Designing a minibinder against Paraburkholderia ferritin

This site on ferritin from Paraburkholderia asks a binder to cover nonpolar and aromatic side chains, spread over helices and loops, while accommodating the charged and polar groups among them. The starting design is a 70-residue minibinder of helices and strands. All structures and binding outcomes here are computed predictions, not measurements.

Target sequence: MGTYASYKTDLLHIETIVTALERLTSKGDSMACTSLVNEPCYWRRRIETILSHRELSKGERDHADILLKRLSKLLKMP

Starting binder: SSLERYIEKLAKAVDGKELSLGIPKNASPEQIEEVKKIAERVAKKLGKSPPTESAHPADEKYVEFIIPAN

Folding the sequences together gives this model.
Amino acid sequence: MGTYASYKTDLLHIETIVTALERLTSKGDSMACTSLVNEPCYWRRRIETILSHRELSKGERDHADILLKRLSKLLKMP
Amino acid sequence: SSLERYIEKLAKAVDGKELSLGIPKNASPEQIEEVKKIAERVAKKLGKSPPTESAHPADEKYVEFIIPAN
Repeated sequence: MGTYASYKTDLLHIETIVTALERLTSKGDSMACTSLVNEPCYWRRRIETILSHRELSKGERDHADILLKRLSKLLKMP
Repeated sequence: SSLERYIEKLAKAVDGKELSLGIPKNASPEQIEEVKKIAERVAKKLGKSPPTESAHPADEKYVEFIIPAN
């Protein structure tokens, strides 16, 4: 539903989580040990859902693309 | 448990903001309950309100528990 400021808020929330995941990964905690909860594929799907909205601004789209790249690096996703 | 330590670290890393915990629906009921109980303990440790289960998960293949913002 969020067709205005809510996408921006959603992306900021997701960015907070991605940053936290990057920190935990750098400490040697395997993402495989966390495959049960908040796996990076879960967050990738959430970002892709946001990207499917046609009313997404260029700035919001660019932010979502950056987050997808950061998630790919965490998982070595294609 | 390493899962509880992970969730606690994640909850601290979001610095008082809302934390969504997504668990695949194909996990066993015991695993889902374990995550729920861990989220409750972590919320209590951090002085937050009890977690809630999202009625509208962002992805239908997941169950979501929400540890609320401060």

Substitutions are always in the binder, and each candidate is built on the best design so far.

1. Gly22Ala changes a first-strand glycine whose backbone hydrogen-bonds to target Asn38. The variant is predicted to bind far more tightly than the starting design and is carried forward. The hydrogen bonds persist, and both the new methyl group and binder Asp59 rest against target Tyr42. Alanine probably fills a small gap, and may also steady the strand.

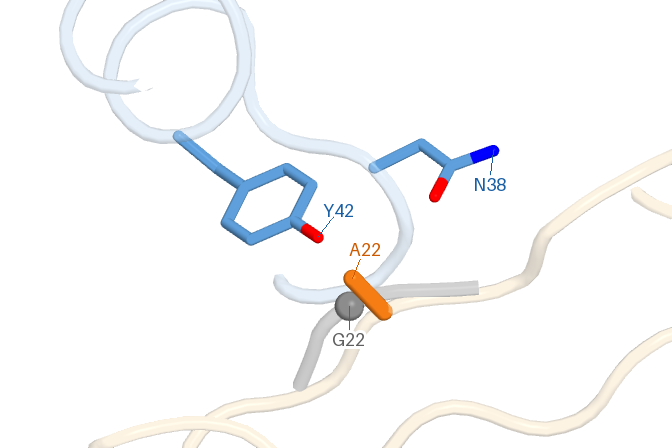
Gly22Ala beside target Asn38 and Tyr42, with the old side chain gray, the new one orange and target residues blue. Only one of the repeated predictions is pictured each time, with dashes for its possible hydrogen bonds; the description keeps to bonds found in a majority of the models.

2. Ser20Phe replaces a first-strand serine that hydrogen-bonds to target His13 and Asn38 and lies against Trp43. Calculations indicate a roughly neutral effect on complex formation, so serine stays. Phenylalanine loses only the histidine bond among these, which suggests that bond is dispensable.

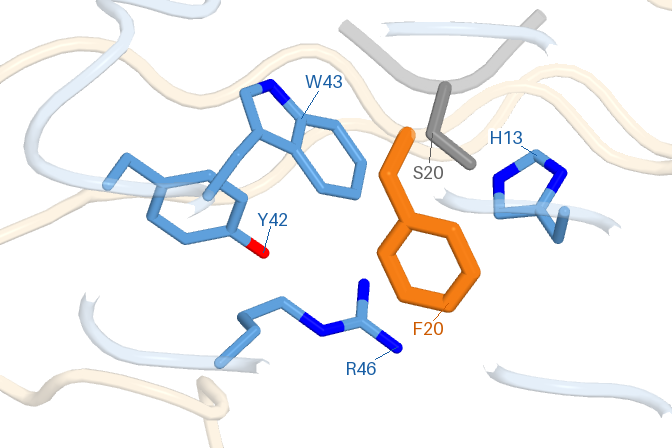
Ser20Phe with target His13, Tyr42, Trp43 and Arg46.

3. Ala13Val/Ala22Lys alters a first-helix contact with target Ala20 and Arg23, along with the methyl against target Tyr42. This candidate should bind far less avidly than the best design so far. No reliable pose emerges. Lysine may be too long for position 22, but valine could share the blame.

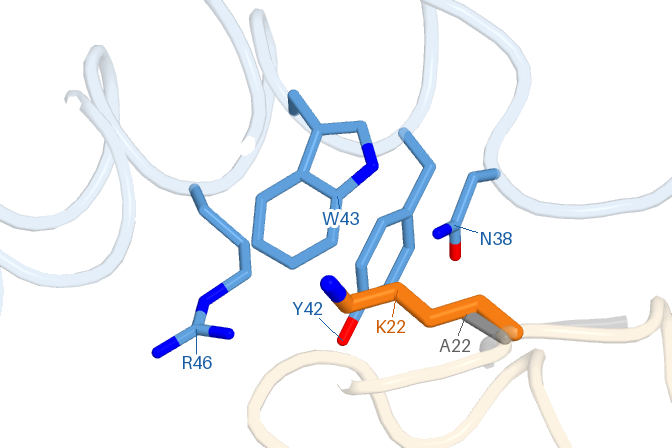
Ala22Lys, laid onto the earlier design's pose, with target Asn38, Tyr42, Trp43 and Arg46.

4. Lys17Thr/Leu19Tyr/Ala22Thr replaces a loop lysine against target Thr16, a strand leucine grazing target Ile17 and Asn38, and the alanine against target Tyr42. The modelled complex is less tight. Binder Thr22 still meets the tyrosine, but positions 20 and 22 lose their backbone bonds to target Asn38. Threonine's branch may push the strand away, though its effect is not isolated.

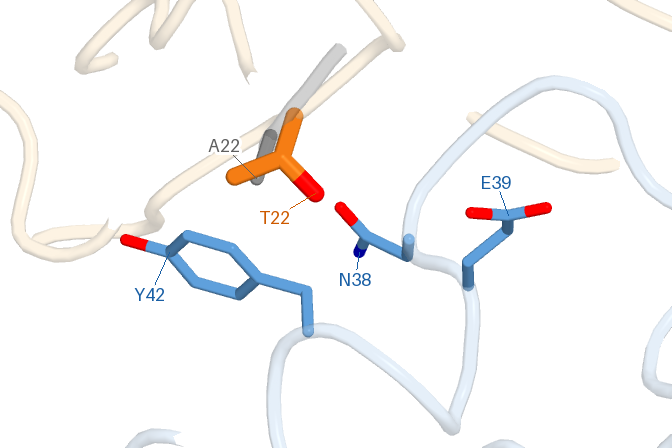
Ala22Thr with target Asn38, Glu39 and Tyr42.

5. Ala58Tyr enlarges a loop residue lying against target Arg46. Computed binding is about the same, and alanine stays. Tyrosine keeps that contact and hydrogen-bonds to target Asp10, perhaps merely replacing bonds to water.

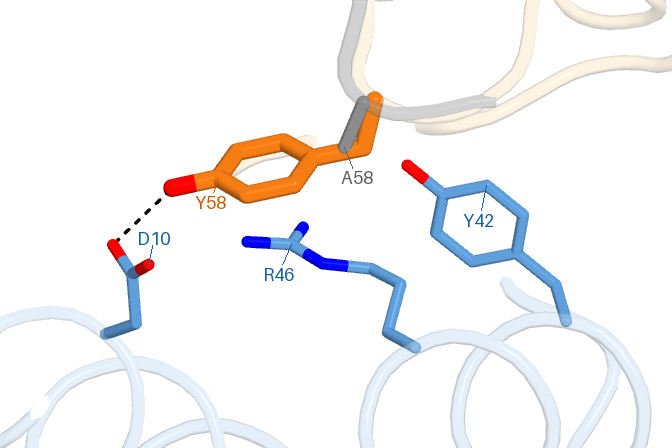
Ala58Tyr with target Asp10, Tyr42 and Arg46.

6. Lys9Phe/Leu19Trp/Ala22Gln replaces a helix lysine that touches target Leu24 and pairs with Asp29, the lightly engaged strand leucine, and the alanine against target Tyr42. The mutant is expected to bind far less avidly. Phenylalanine trades the salt bridge for broader packing, glutamine reaches target Trp43, and binder Ala13 loses its contacts. The added bulk plausibly unseats the first helix.

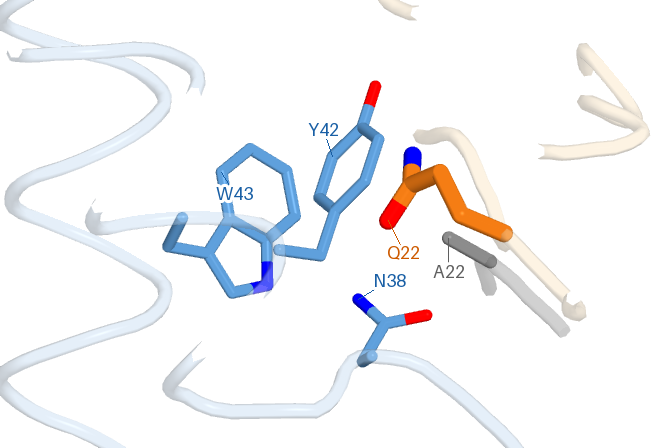
Ala22Gln with target Asn38, Tyr42 and Trp43.

7. Glu64Phe replaces a third-strand glutamate that only brushes target Tyr42 and Arg46. The predicted complex is weaker. Phenylalanine settles against the tyrosine, and binder His56 replaces Ala58 against the arginine. An acid probably suits this positively charged neighborhood better than a ring.

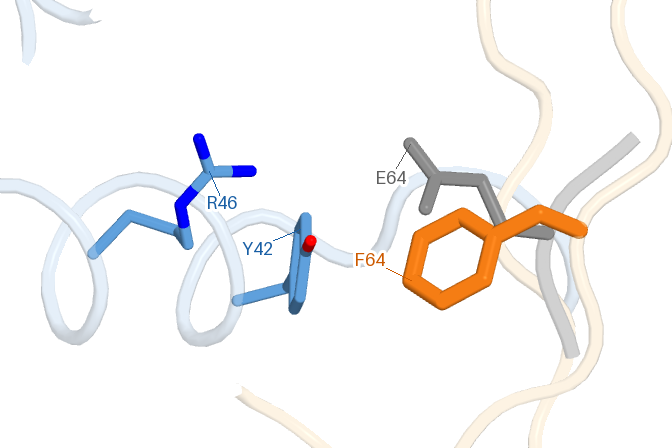
Glu64Phe with target Tyr42 and Arg46.

8. Leu3Val/Ala13Gln changes two first-helix residues, one skimming target Val37 and the other meeting target Ala20 and Arg23. Calculations indicate that the pair disfavors complex formation. The binder adopts a different pose, with valine against target His13, Ile17 and Trp43 and glutamine against target Leu36. Glutamine may not fit where alanine sat, but neither substitution is tested alone.

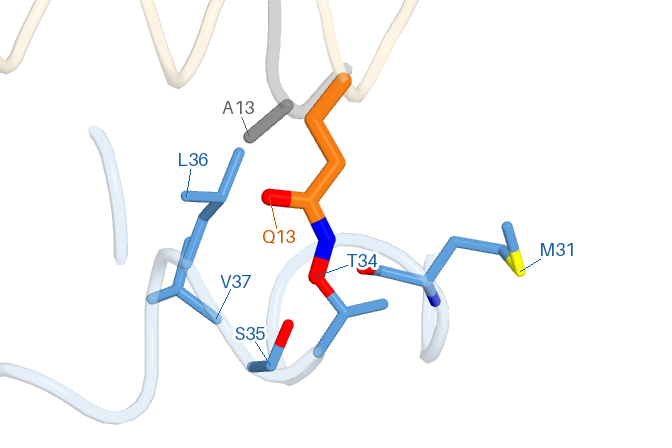
Ala13Gln, with the old binder laid onto the new pose, near target Met31, Thr34, Ser35, Leu36 and Val37.

9. Tyr6Arg/Glu18Asp/Ile23Phe alters a helix contact with target Leu24, a loop contact with target His13 and a marginal strand contact with target Leu36. The mutant should bind much as the best design so far does, and is set aside. Arginine hydrogen-bonds to target Ser35 and phenylalanine covers target Leu36 and Val37, but aspartate makes only glancing contacts and packing is lost elsewhere. Gains and losses may cancel.

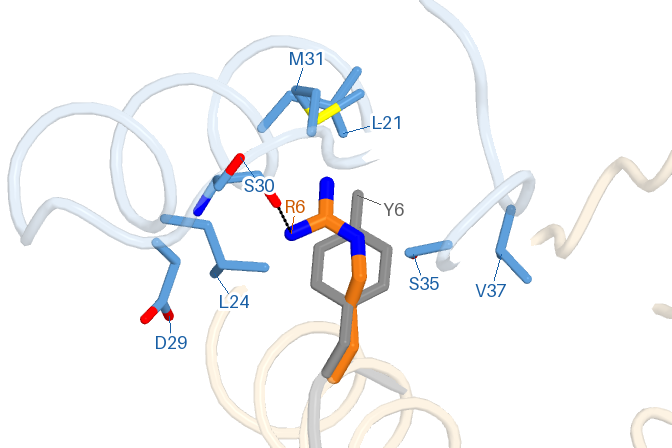
Tyr6Arg with target Leu24, Asp29, Ser35 and their neighbors.

10. Ala22Ser adds a hydroxyl to the methyl against target Tyr42. The complex is predicted to be about as tight, so alanine stays. Serine preserves the packing and backbone bonds and adds a hydrogen bond to target Asn38. Small size seems to matter more here than polarity.

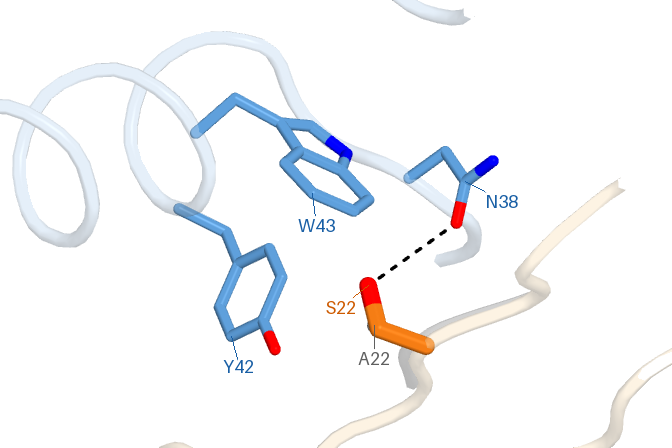
Ala22Ser with target Asn38, Tyr42 and Trp43.

11. Val14Gly/Ser20Asn/Pro24Asp replaces a helix valine against target Thr16, the serine meeting target His13, Asn38 and Trp43, and a strand proline grazing target Leu36 and Glu39. In the calculations, this strongly disfavors binding. Glycine scarcely reaches the target, asparagine keeps only the backbone bond, and aspartate sits close to target Glu39. Lost packing and charge repulsion may both contribute.

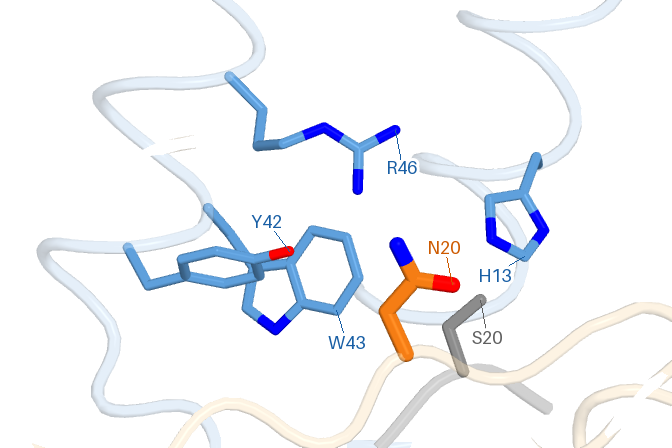
Ser20Asn with target His13, Tyr42, Trp43 and Arg46.

12. Glu18Gln/Ile66Lys changes the loop glutamate against target His13 and a third-strand isoleucine with no lasting target contact. This mutant should bind more avidly, and both substitutions are carried forward. Glutamine stays against the histidine, and lysine remains off the interface. Binder His56 now packs against and hydrogen-bonds to target Arg46, while binder Ala58 shifts to target Thr49. The benefit may be indirect and cannot be assigned to either substitution.

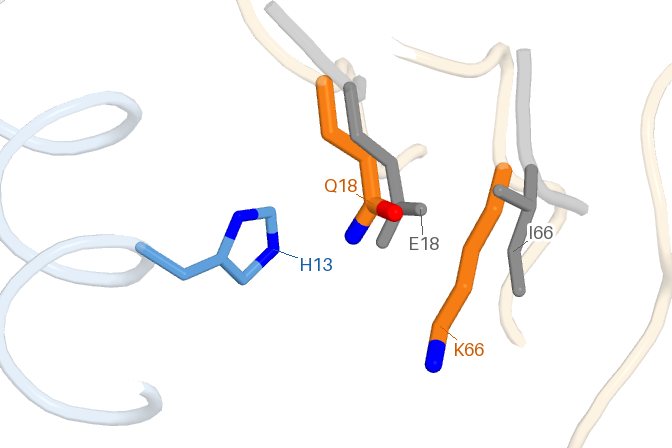
Glu18Gln/Ile66Lys with target His13.

13. Ile23Val/Lys36Arg/Ala55Ser trims a strand residue against target Leu36 and changes second-helix and loop residues that lack stable target contacts. The modelled complex is tighter, and all three are carried forward. Valine keeps its contact, and the other two gain none. Binder Ala58 and Asp59 gain packing against target Arg46 and Arg45, respectively, so their loop may sit better. Contacts at the substituted positions do not explain the gain.

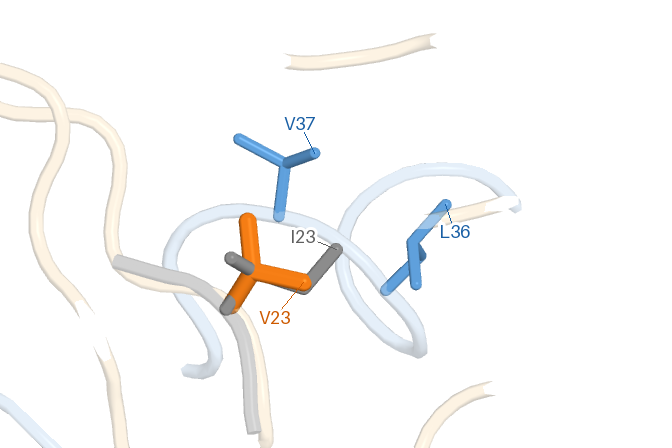
Ile23Val with target Leu36 and Val37.

14. Asp15Gly/Pro24Lys replaces a loop aspartate paired with target Arg23 and the proline now against target Leu36. Calculations indicate little effect on complex formation, and neither is kept. Lysine forms a salt bridge with target Glu39, possibly offsetting the lost arginine pairing and leucine packing.

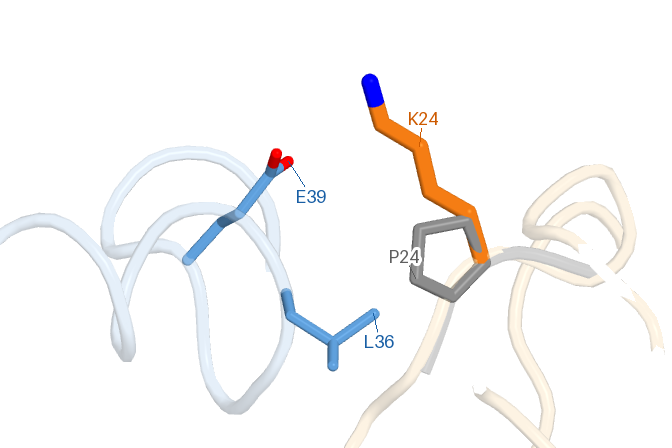
Pro24Lys with target Leu36 and Glu39.

15. Tyr62Glu removes a third-strand ring that lies against target Glu39 and Tyr42 and hydrogen-bonds to the former. The mutant is expected to bind less avidly. Glutamate still touches the target tyrosine and pairs with target Arg45, but contact with target Glu39 disappears and binder Asp59 loses packing. A salt bridge apparently cannot replace the ring and its hydroxyl.

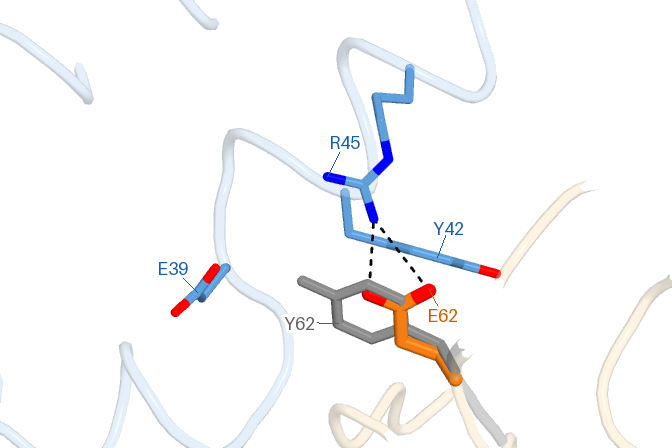
Tyr62Glu with target Glu39, Tyr42 and Arg45.

16. Leu10Val/Ser20Pro/Ala58Gly changes a helix leucine against target Ala20 and Leu24, the serine bonded to target His13 and Asn38, and the alanine against target Arg46 and Thr49. Predicted binding is far weaker. Valine shifts toward target Leu21, proline loses the histidine bond, glycine disengages, and binder Glu64 loses a salt bridge to target Arg46. Since phenylalanine at position 20 also lost the histidine bond, strand distortion by proline or a loosened loop seems a likelier cause.

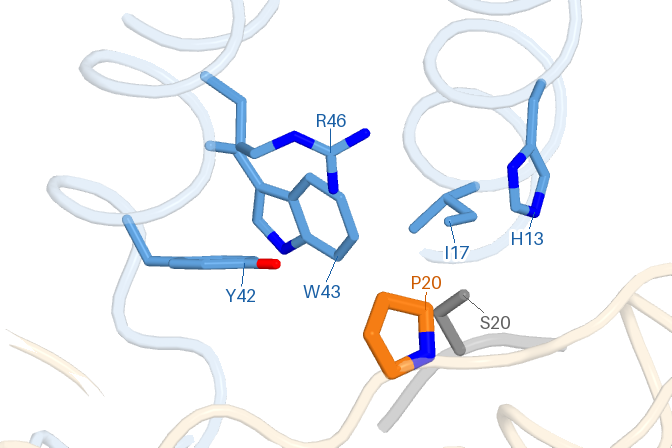
Ser20Pro with target His13, Ile17, Tyr42, Trp43 and Arg46.

17. Gln18Arg/Leu21Val changes the loop residue against target His13 and a first-strand leucine against target Val37. The pair is computed to be roughly neutral and is not kept. Both contacts survive, suggesting that a smaller nonpolar side chain can serve at position 21.

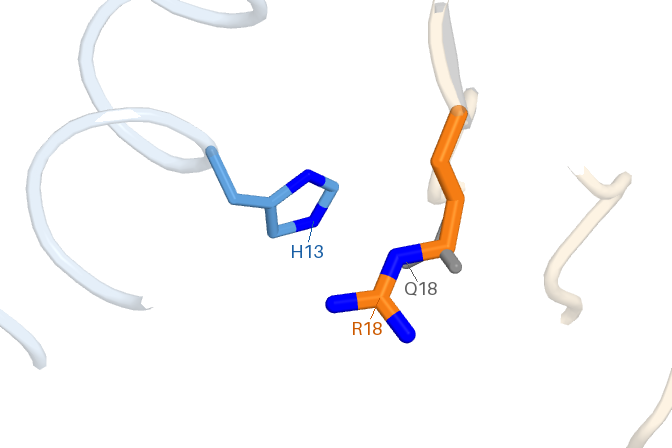
Gln18Arg with target His13.

18. Leu21Arg puts a charge in place of that same leucine against target Val37. The mutant should bind far less avidly than the best design so far. Arginine leaves the valine to pair with target Glu39, and binder Ser20 loses its backbone bond to target Asn38. The nonpolar contact probably helps hold the strand in place.

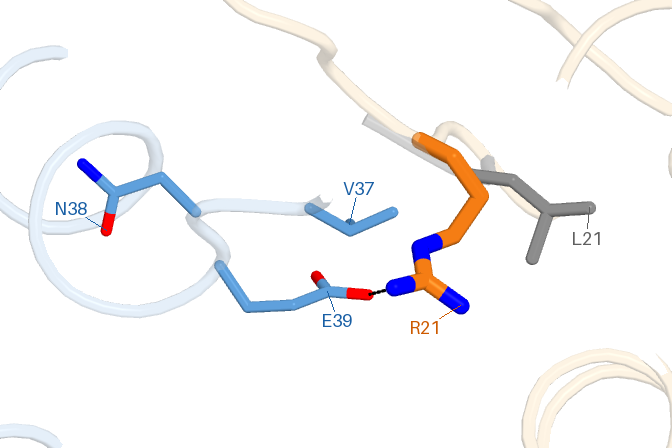
Leu21Arg with target Val37, Asn38 and Glu39.

The best design overall is candidate 13, which carries Glu18Gln/Ala22/Ile23Val/Lys36Arg/Ala55Ser/Ile66Lys, its alanine coming from Gly22Ala. It is predicted to bind far better than the starting design, with a confidently modelled interface.

Final binder: SSLERYIEKLAKAVDGKQLSLAVPKNASPEQIEEVRKIAERVAKKLGKSPPTESSHPADEKYVEFKIPAN

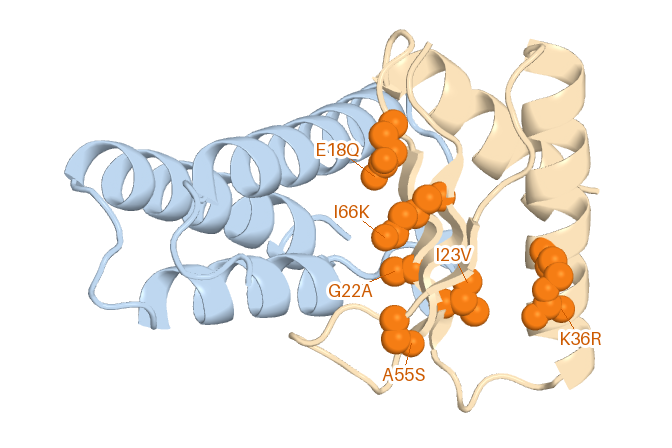
The final complex, with the target pale blue, the binder pale orange and side chains that differ from the start as orange spheres.

The predictions favor a binder strand whose backbone bonds to target Asn38 through positions 20 and 22. Position 22 suits alanine or serine against target Tyr42, and position 21 a nonpolar side chain against target Val37. Nearby, they favor binder Tyr62 across target Glu39 and Tyr42, and binder Glu64 beside target Arg46. In the final model, binder His56, Ala58 and Asp59 also engage target Arg45 and Arg46, while the first helix covers target Thr16, Ala20 and Leu24.

The predictions argue against arginine at binder position 21, glutamate at 62 and phenylalanine at 64. Less certainly, because they appear only in combinations, they disfavor larger residues at 13, anything beyond serine in size at 22, proline at 20 and an acid at 24. On this target, preserving close packing and backbone pairing appears to count for more than adding a hydrogen bond or salt bridge.